# Designing a minibinder against a phospholipase A2 family protein from Streptococcus halichoeri

Target sequence: MDKETEVASKYIIHHNNRMYFDFDKAQNDGVSGEALDIGLEIERVSEEHMEGKYTPGTYFRSISIPVYGNYCGPGHSGNNFTLPAIDHLDWGCMQHDQCYKPWSPGENCACNRQLINFIQTNRRWMPSSAIPTANAIKYYFEKVGLIGC

Starting binder sequence: SVEDVERALRNLIEIAIRSGDSSVEMLRDFLELLEESEEDLKDIIERLEEAAKRKSSRVRFLAERLARAFRATGGSVSSEIRRSLIEMLKNAL

Modelled complex:
Amino acid sequence: MDKETEVASKYIIHHNNRMYFDFDKAQNDGVSGEALDIGLEIERVSEEHMEGKYTPGTYFRSISIPVYGNYCGPGHSGNNFTLPAIDHLDWGCMQHDQCYKPWSPGENCACNRQLINFIQTNRRWMPSSAIPTANAIKYYFEKVGLIGC
Amino acid sequence: SVEDVERALRNLIEIAIRSGDSSVEMLRDFLELLEESEEDLKDIIERLEEAAKRKSSRVRFLAERLARAFRATGGSVSSEIRRSLIEMLKNAL
């Protein structure tokens, strides 16, 4: 876990399998802007993984923006795997999407572990702009994606 | 990078939607300026940053991160960024 993610993790609140970032406490404690940014990214990744199932009929509630690229995030398969991955993080998400088997939830633990390991071992091949999101995705799956495994 | 600016706006949109109508209206005003104003993108982002000062600490921080990410680009990709921000806001709002 990188330094900024480790700092931000001290302010993550877990509730009902969701993660919230205690922004005000972290800011008041003097946490760096980089760590605040990561904490908010973790919260966003957690929130967007929950939002994929809500379609209320107002266009505010119909946001279907991927977490990242063409493949990162629930329900984002790059137009049925016809789009290229935009970079190495997105390629890892594409491999995760190909691994996922909705009819066999227990086997998805292995898919989630594979994504976690991929991000840990392949960050140096990712563009620097992807690193905050990569760290947040890894943290999310480590804390939520392996529940019940 | 363009991606850094996009990520900052994505976080800002997420927080603004959860913060209520005042922050969403701020983003609608920003979108209107992006589409219709002849001001440089730098100046439009500064207007957003100023408006964010009257919002929650999260919204203010994220508007500042957006402005910082834009300044780091040096201005060479302003047209690309402007188009991307318009598309993101139209999809979200």

All structures and outcomes here come from a prediction model, not from measurement, and real binding may differ.

## D4L, R58L and A92M

Could the binder edits D4L, R58L and A92M weaken the interaction with the target? Yes, they likely do, so the starting design remains our reference, the best so far.

The binder's R58, in its fourth helix, forms a salt bridge with the target's E43, hydrogen-bonds to the backbone of F21 and rests against F23. Leucine can make neither polar link, and the binder adopts a different pose, with L58 against the target's D37, L40 and E41. Neither L4 nor M92 keeps steady contact, so losing the arginine is a plausible cause.

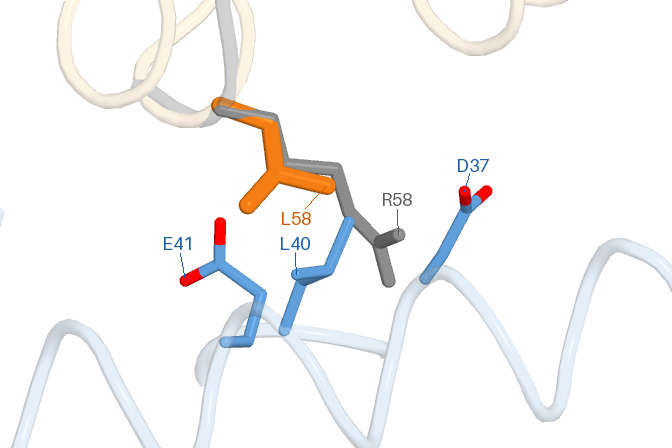
R58L near the target's D37, L40 and E41, with the old binder laid onto the new pose (old side chain gray, new orange, target residues blue). Each close-up shows one of several predicted models, with close polar atoms joined by dashes; some don't hold up in repeat predictions, and the text doesn't count them.

## E14L, R18F and A92V

Do E14L, R18F and A92V make this a better binder? No, it is predicted to be about the same, and the reference stays.

In the binder's first helix, L14 removes a negative charge from beside the target's E47, E48 and E51, and lies against R44 and E47. F18 still touches the target's E47 but gives up the salt bridge to E43, while V92 reaches the target's I65. Gains and losses may cancel.

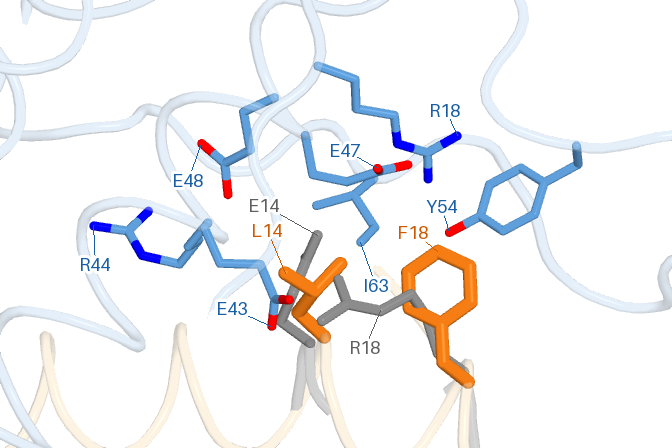
E14L and R18F, with target residues including E43, R44, E47 and E48.

## I15H, S57K and F61W

What's the verdict on I15H, S57K and F61W? Unfavourable: predicted binding is weaker, and the edits are dropped.

The binder's F61, in the fourth helix, sits on a largely nonpolar patch formed by the target's F23, G33, L36, D37 and L40. Tryptophan covers the same residues, and H15 gains a hydrogen bond to the target's L40 backbone. K57, however, loses serine's hydrogen bond to the target's D24 and only grazes the surface. That loss, or the bulkier ring, may outweigh the gain.

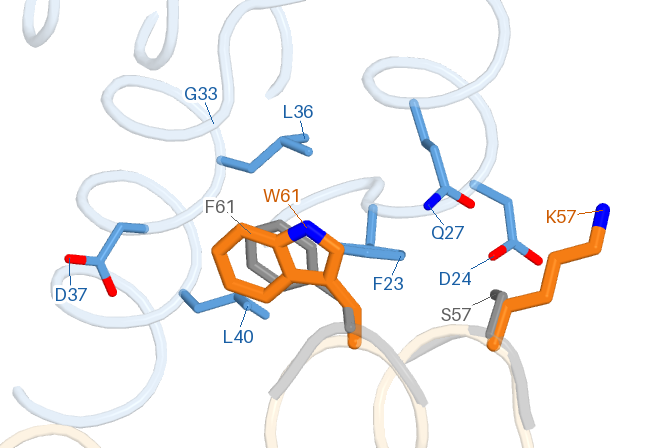
F61W and S57K, with target residues including F23, D24, L36 and L40.

## S57Y and F61G

If we introduce S57Y and F61G, should we expect the binder to improve? No, expect a large decline, which leaves the reference in place.

The model cannot place this variant reliably, so we must reason from the old contacts. Glycine removes the ring covering the target's nonpolar patch and tends to destabilize helices. Tyrosine is probably too long to reproduce serine's bond to the target's D24.

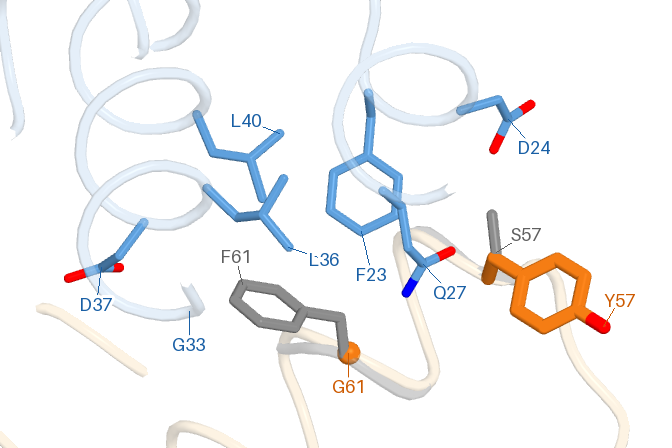
S57Y and F61G laid onto the earlier design's pose, near the target's F23, D24, L36 and L40.

## R7V and R65K

Could R7V and R65K weaken the interaction? Yes, they are predicted to, and neither is kept.

The binder's R7, in the first helix, forms salt bridges with the target's D37 and E41. Valine is short and uncharged, and meets only the target's S129. The pose shifts, and the binder's R18 loses its bridge to the target's E43. Since K65, in the fourth helix, preserves arginine's bridge to the target's D37, position 7 is the likelier cause.

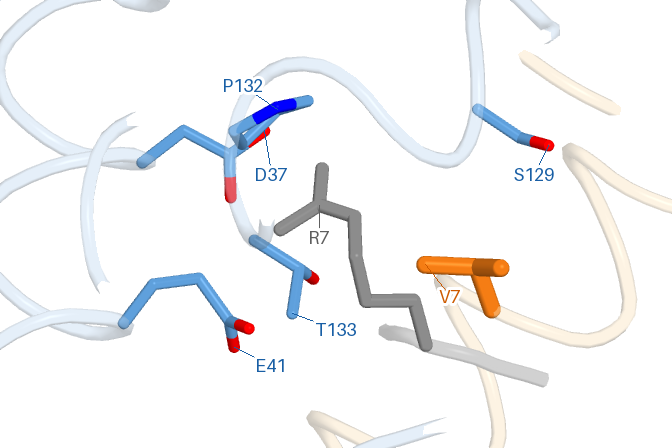
R7V, with the target's D37, E41, S129, P132 and T133.

## D4E, S57D and R65M

Do D4E, S57D and R65M make a better binder? No, the prediction is a far worse one, so we keep the reference.

No dependable pose emerges. Aspartate at binder position 57 would face the target's D24, probably turning a hydrogen bond into repulsion, and M65 has no charge to pair with the target's D37. D4E is a conservative edit where contact was only faint.

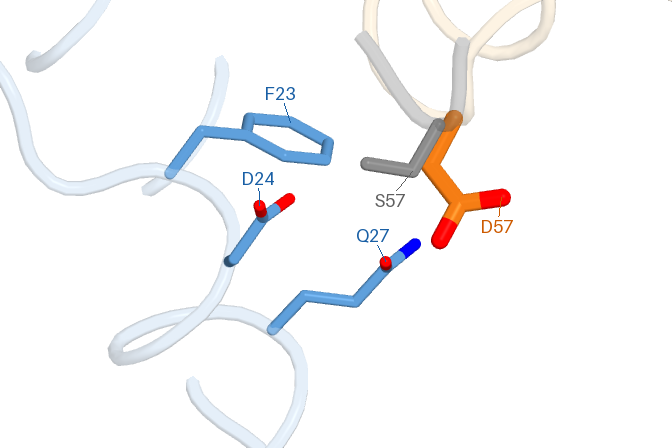
S57D, with the target's F23, D24 and Q27.

## I15V, F61K and A92L

What's the verdict on I15V, F61K and A92L? Strongly unfavourable: predicted binding is much weaker, and the variant is set aside.

The binder takes a different pose, in which K61 retains only the target's F23 from the patch that phenylalanine covered. A flexible, charged chain is presumably a poor substitute for a flat nonpolar ring. V15 loses a faint contact with the target's E43, and L92 makes no lasting contact.

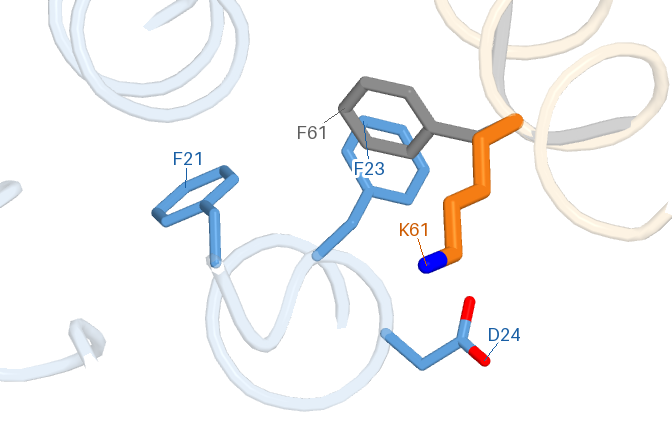
F61K near the target's F21, F23 and D24, with the old binder laid onto the new pose.

## E14F and K90W

If we introduce E14F and K90W, should we expect improvement? Yes, improvement is predicted, and this variant becomes the reference.

F14 lies against the target's R44 and E47, replacing a glutamate that sat close to other acids. A ring can cover the carbon portions of these long side chains without repulsion. Leucine removed the same charge with no net gain, so the ring may matter, though that variant also lost the binder's R18. W90, in the fifth helix, has no steady target contact, but an indirect contribution cannot be excluded.

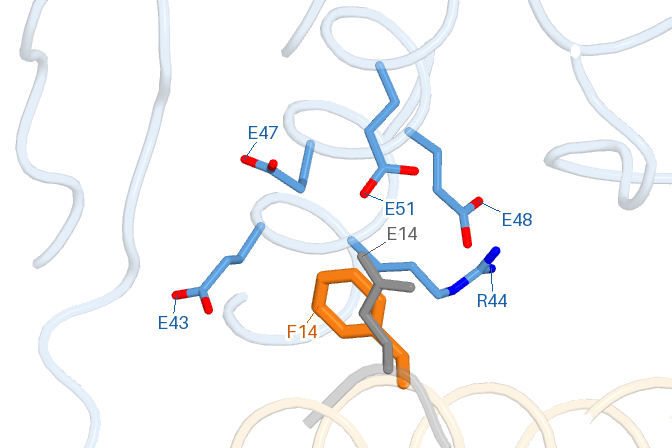
E14F, with the target's E43, R44, E47, E48 and E51.

## R18H and F61L

Could R18H and F61L weaken the interaction? Yes, they likely weaken it greatly, and neither is carried forward.

The model finds no convincing placement. In the current reference, the binder's R18 pairs with the target's E51, a bridge that the shorter, mostly neutral histidine is unlikely to sustain. L61 remains nonpolar but offers the target's patch less surface than phenylalanine. Either could be responsible.

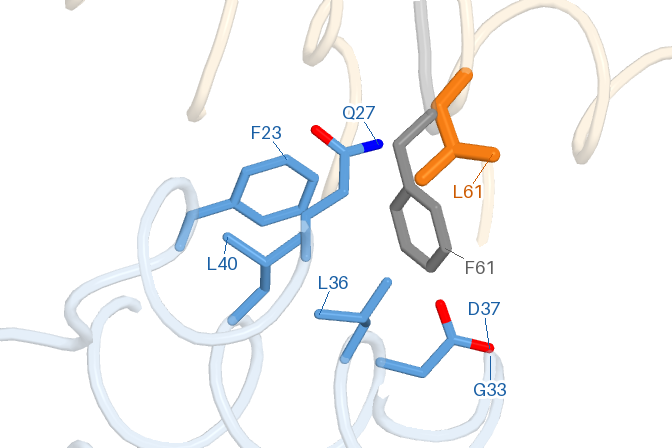
F61L, with target residues including F23, G33, L36 and L40.

## S1T and N11D

Do S1T and N11D make a better binder? No, a much worse one is expected, so the reference holds.

The binder's N11, in the first helix, hydrogen-bonds to the target's E41 and R44. Aspartate gains a salt bridge with that arginine but brings negative charge close to the target's D37 and E41. T1 just brushes the target's S129, as serine did, which suggests that repulsion at position 11 outweighs the new bridge.

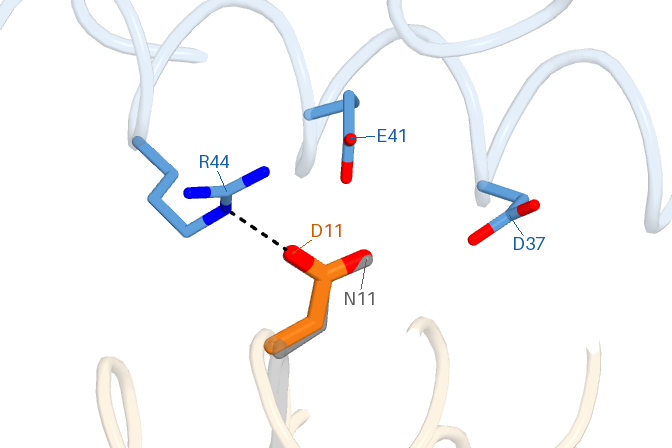
N11D, with the target's D37, E41 and R44.

## N11I, I15F and S78R

What's the verdict on N11I, I15F and S78R? Favourable: predicted binding improves, and all three join E14F and K90W in the reference.

I11 trades hydrogen bonds for snug contact with the target's L40, E41 and R44. One helical turn along, F15 presses on the target's L40 and E43, which isoleucine hardly reached. The binder's S57 and R58 also settle against the target's F23 and L40, respectively. Fuller burial of that leucine may explain the gain. R78 makes no steady contact, though no single edit can claim the credit.

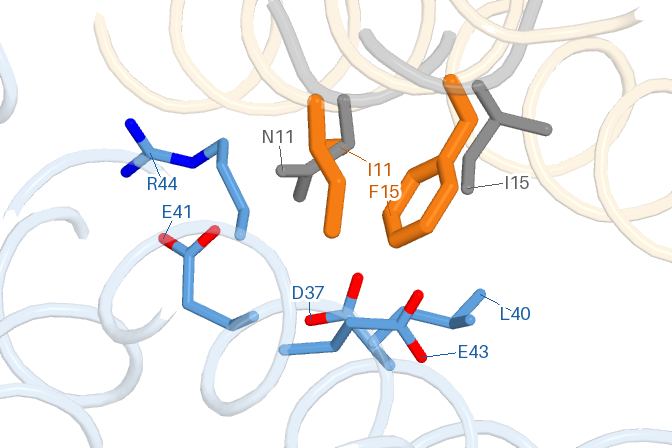
N11I and I15F, with the target's D37, L40, E41, E43 and R44.

## D4L, R7Q and F14Q

If we introduce D4L, R7Q and F14Q, should the binder improve? No, expect a steep decline, so these edits are discarded.

Q7 touches the target's Y68 and hydrogen-bonds to T133, but the salt bridges to D37 and E41 are gone. Q14 hydrogen-bonds to the target's E48 while losing contact with E47, and L4 still meets the target's S129. The pose shifts, and the binder's R18 leaves the target's E51 for E47. The new hydrogen bonds apparently cannot replace the charge and the ring.

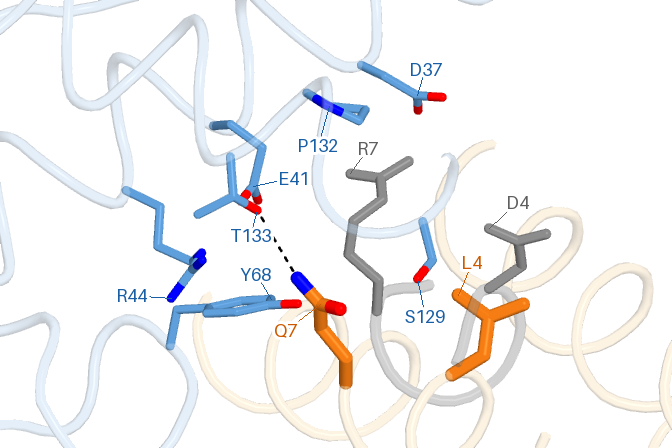
R7Q and D4L, with target residues including D37, E41, Y68, S129 and T133.

## R58Y, F61L and R65Y

Could R58Y, F61L and R65Y weaken the interaction? Yes, predicted binding falls sharply, and the reference is unchanged.

The variant has no well-defined pose. Tyrosines cannot supply the charges that the binder's R58 and R65 offer the target's E43 and D37, and the ring between them is lost too. The fourth helix probably depends on this combination of a nonpolar centre and positive flanks.

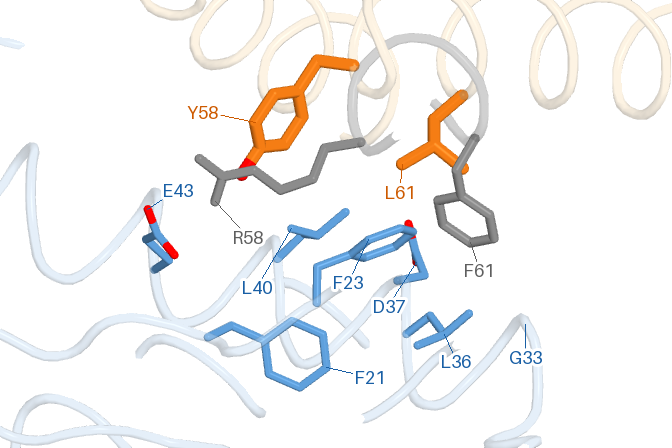
R58Y and F61L laid onto the earlier design's pose, near target residues including F23, L40 and E43.

## R10L, F15I and S57G

Do R10L, F15I and S57G make a better binder? No, the model predicts a far worse one, and we leave them behind.

L10 removes a positive charge from beside the target's R44 and touches I65, which looks helpful. But I15 keeps only the target's L40, losing E43, and G57 cannot form serine's bond to the target's D24. The pose shifts, breaking the bridge from the binder's R18 to the target's E51. These losses could mask any benefit at position 10.

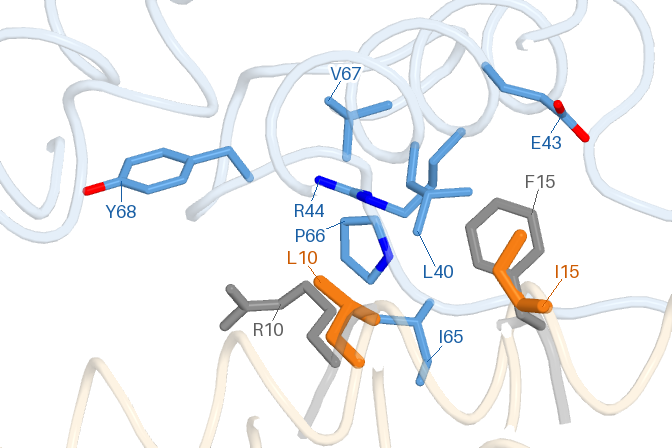
R10L and F15I, with target residues including L40, E43, R44 and I65.

## S1N, F14D and F61N

What's the verdict on S1N, F14D and F61N? Very unfavourable, with much weaker predicted binding, so the reference stands.

The binder's placement becomes uncertain. D14 would return negative charge to the neighbourhood of the target's E47 and E48, while N61 would put a small polar group on the patch around the target's F23. Position 1 had little contact to lose.

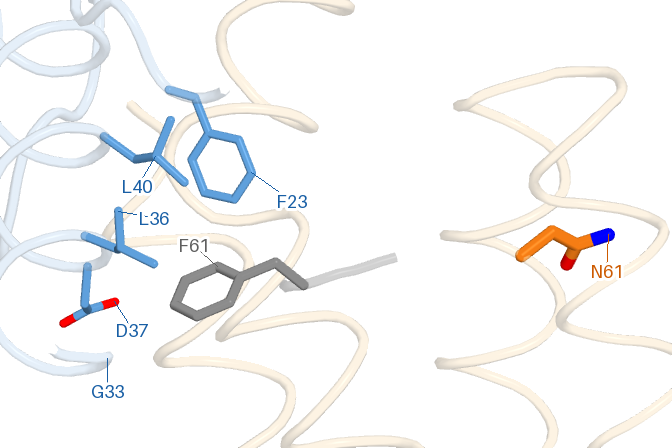
F61N laid onto the earlier design's pose, near the target's F23, G33, L36, D37 and L40.

## F61L and R65I

If we introduce F61L and R65I, should we expect improvement? No, a large drop is predicted, and neither edit stays.

The model settles on no trustworthy pose. Isoleucine cannot form a salt bridge with the target's D37. Every variant with L61 has fared badly, suggesting that being nonpolar is not enough there, although each also removed an arginine.

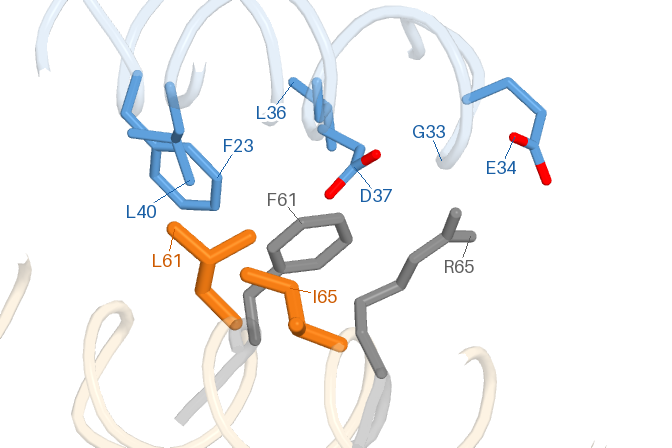
F61L and R65I laid onto the earlier design's pose, near target residues including F23, D37 and L40.

## R7Y and L62I

Could R7Y and L62I weaken the interaction? Yes, they should weaken it greatly, so we retain the reference.

Y7 rests against the target's Y68 instead of bridging to D37 and E41, and the binder's R10 loses contact with the target's R44. I62 touches the target's L40 just as leucine did. As with valine and glutamine at position 7, the missing positive charge is the likeliest explanation.

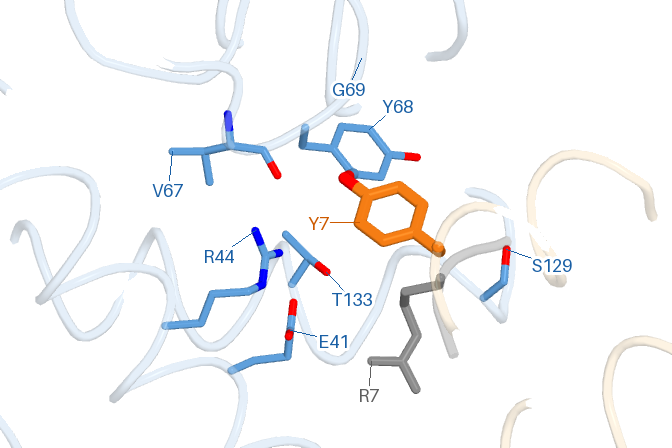
R7Y, with target residues including E41, R44 and Y68.

## F15L, R58Y and R65L

Do F15L, R58Y and R65L make a better binder? No, they are predicted to make a far worse one, and they are not kept.

No reliable pose is found, even with the binder's F61 intact. The arginines that bridged to the target's E43 and D37 are gone, and L15 offers less surface than phenylalanine. The central ring alone seems unable to hold the binder in place.

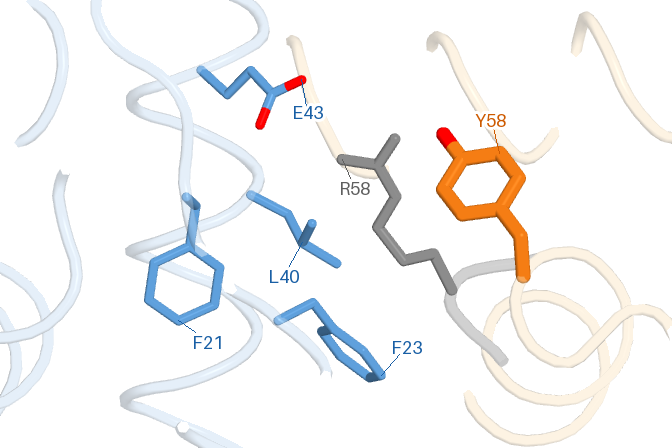
R58Y laid onto the earlier design's pose, near the target's F21, F23, L40 and E43.

## What the predictions favour

The best design carries N11I, E14F, I15F, S78R and K90W. It is predicted to bind far better than the start, with a confidently modelled interface.

Final binder sequence: SVEDVERALRILIFFAIRSGDSSVEMLRDFLELLEESEEDLKDIIERLEEAAKRKSSRVRFLAERLARAFRATGGSVRSEIRRSLIEMLWNAL

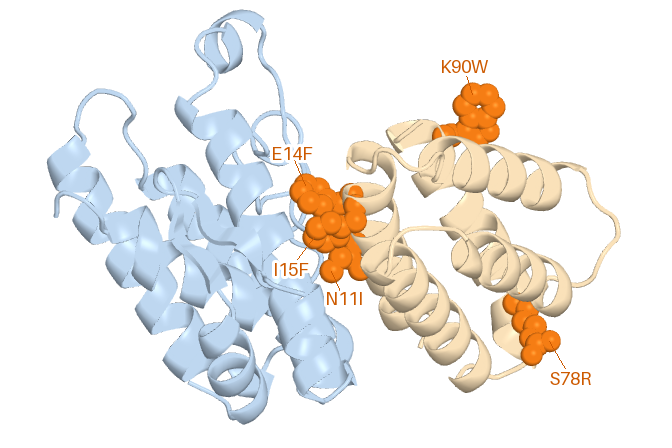
The final complex, with the target pale blue, the binder pale orange and side chains that differ from the start as orange spheres.

The binder's first and fourth helices carry the interface. Because edits always came in groups, each position's preference is an inference.

At the centre, the predictions favour nonpolar cover: phenylalanine at binder position 61 over the target's F23, G33, L36 and L40, with the binder's I11, F15 and L62 closing around that same L40. Nearby, they favour an uncharged ring at binder position 14, across the target's R44, E47 and E48.

Around this centre, they favour positive charge facing the target's acids. The binder's R7 pairs with the target's D37 and E41, R58 with E43, R65 with D37 and, less clearly needed, R18 with E51. A small hydrogen-bonding serine at binder position 57 suits the target's D24.

The predictions argue against acids at binder positions 11, 14 and 57, smaller or polar side chains at 61, and trading the arginines at 7, 58 and 65 for uncharged residues, even when the replacement finds new contacts.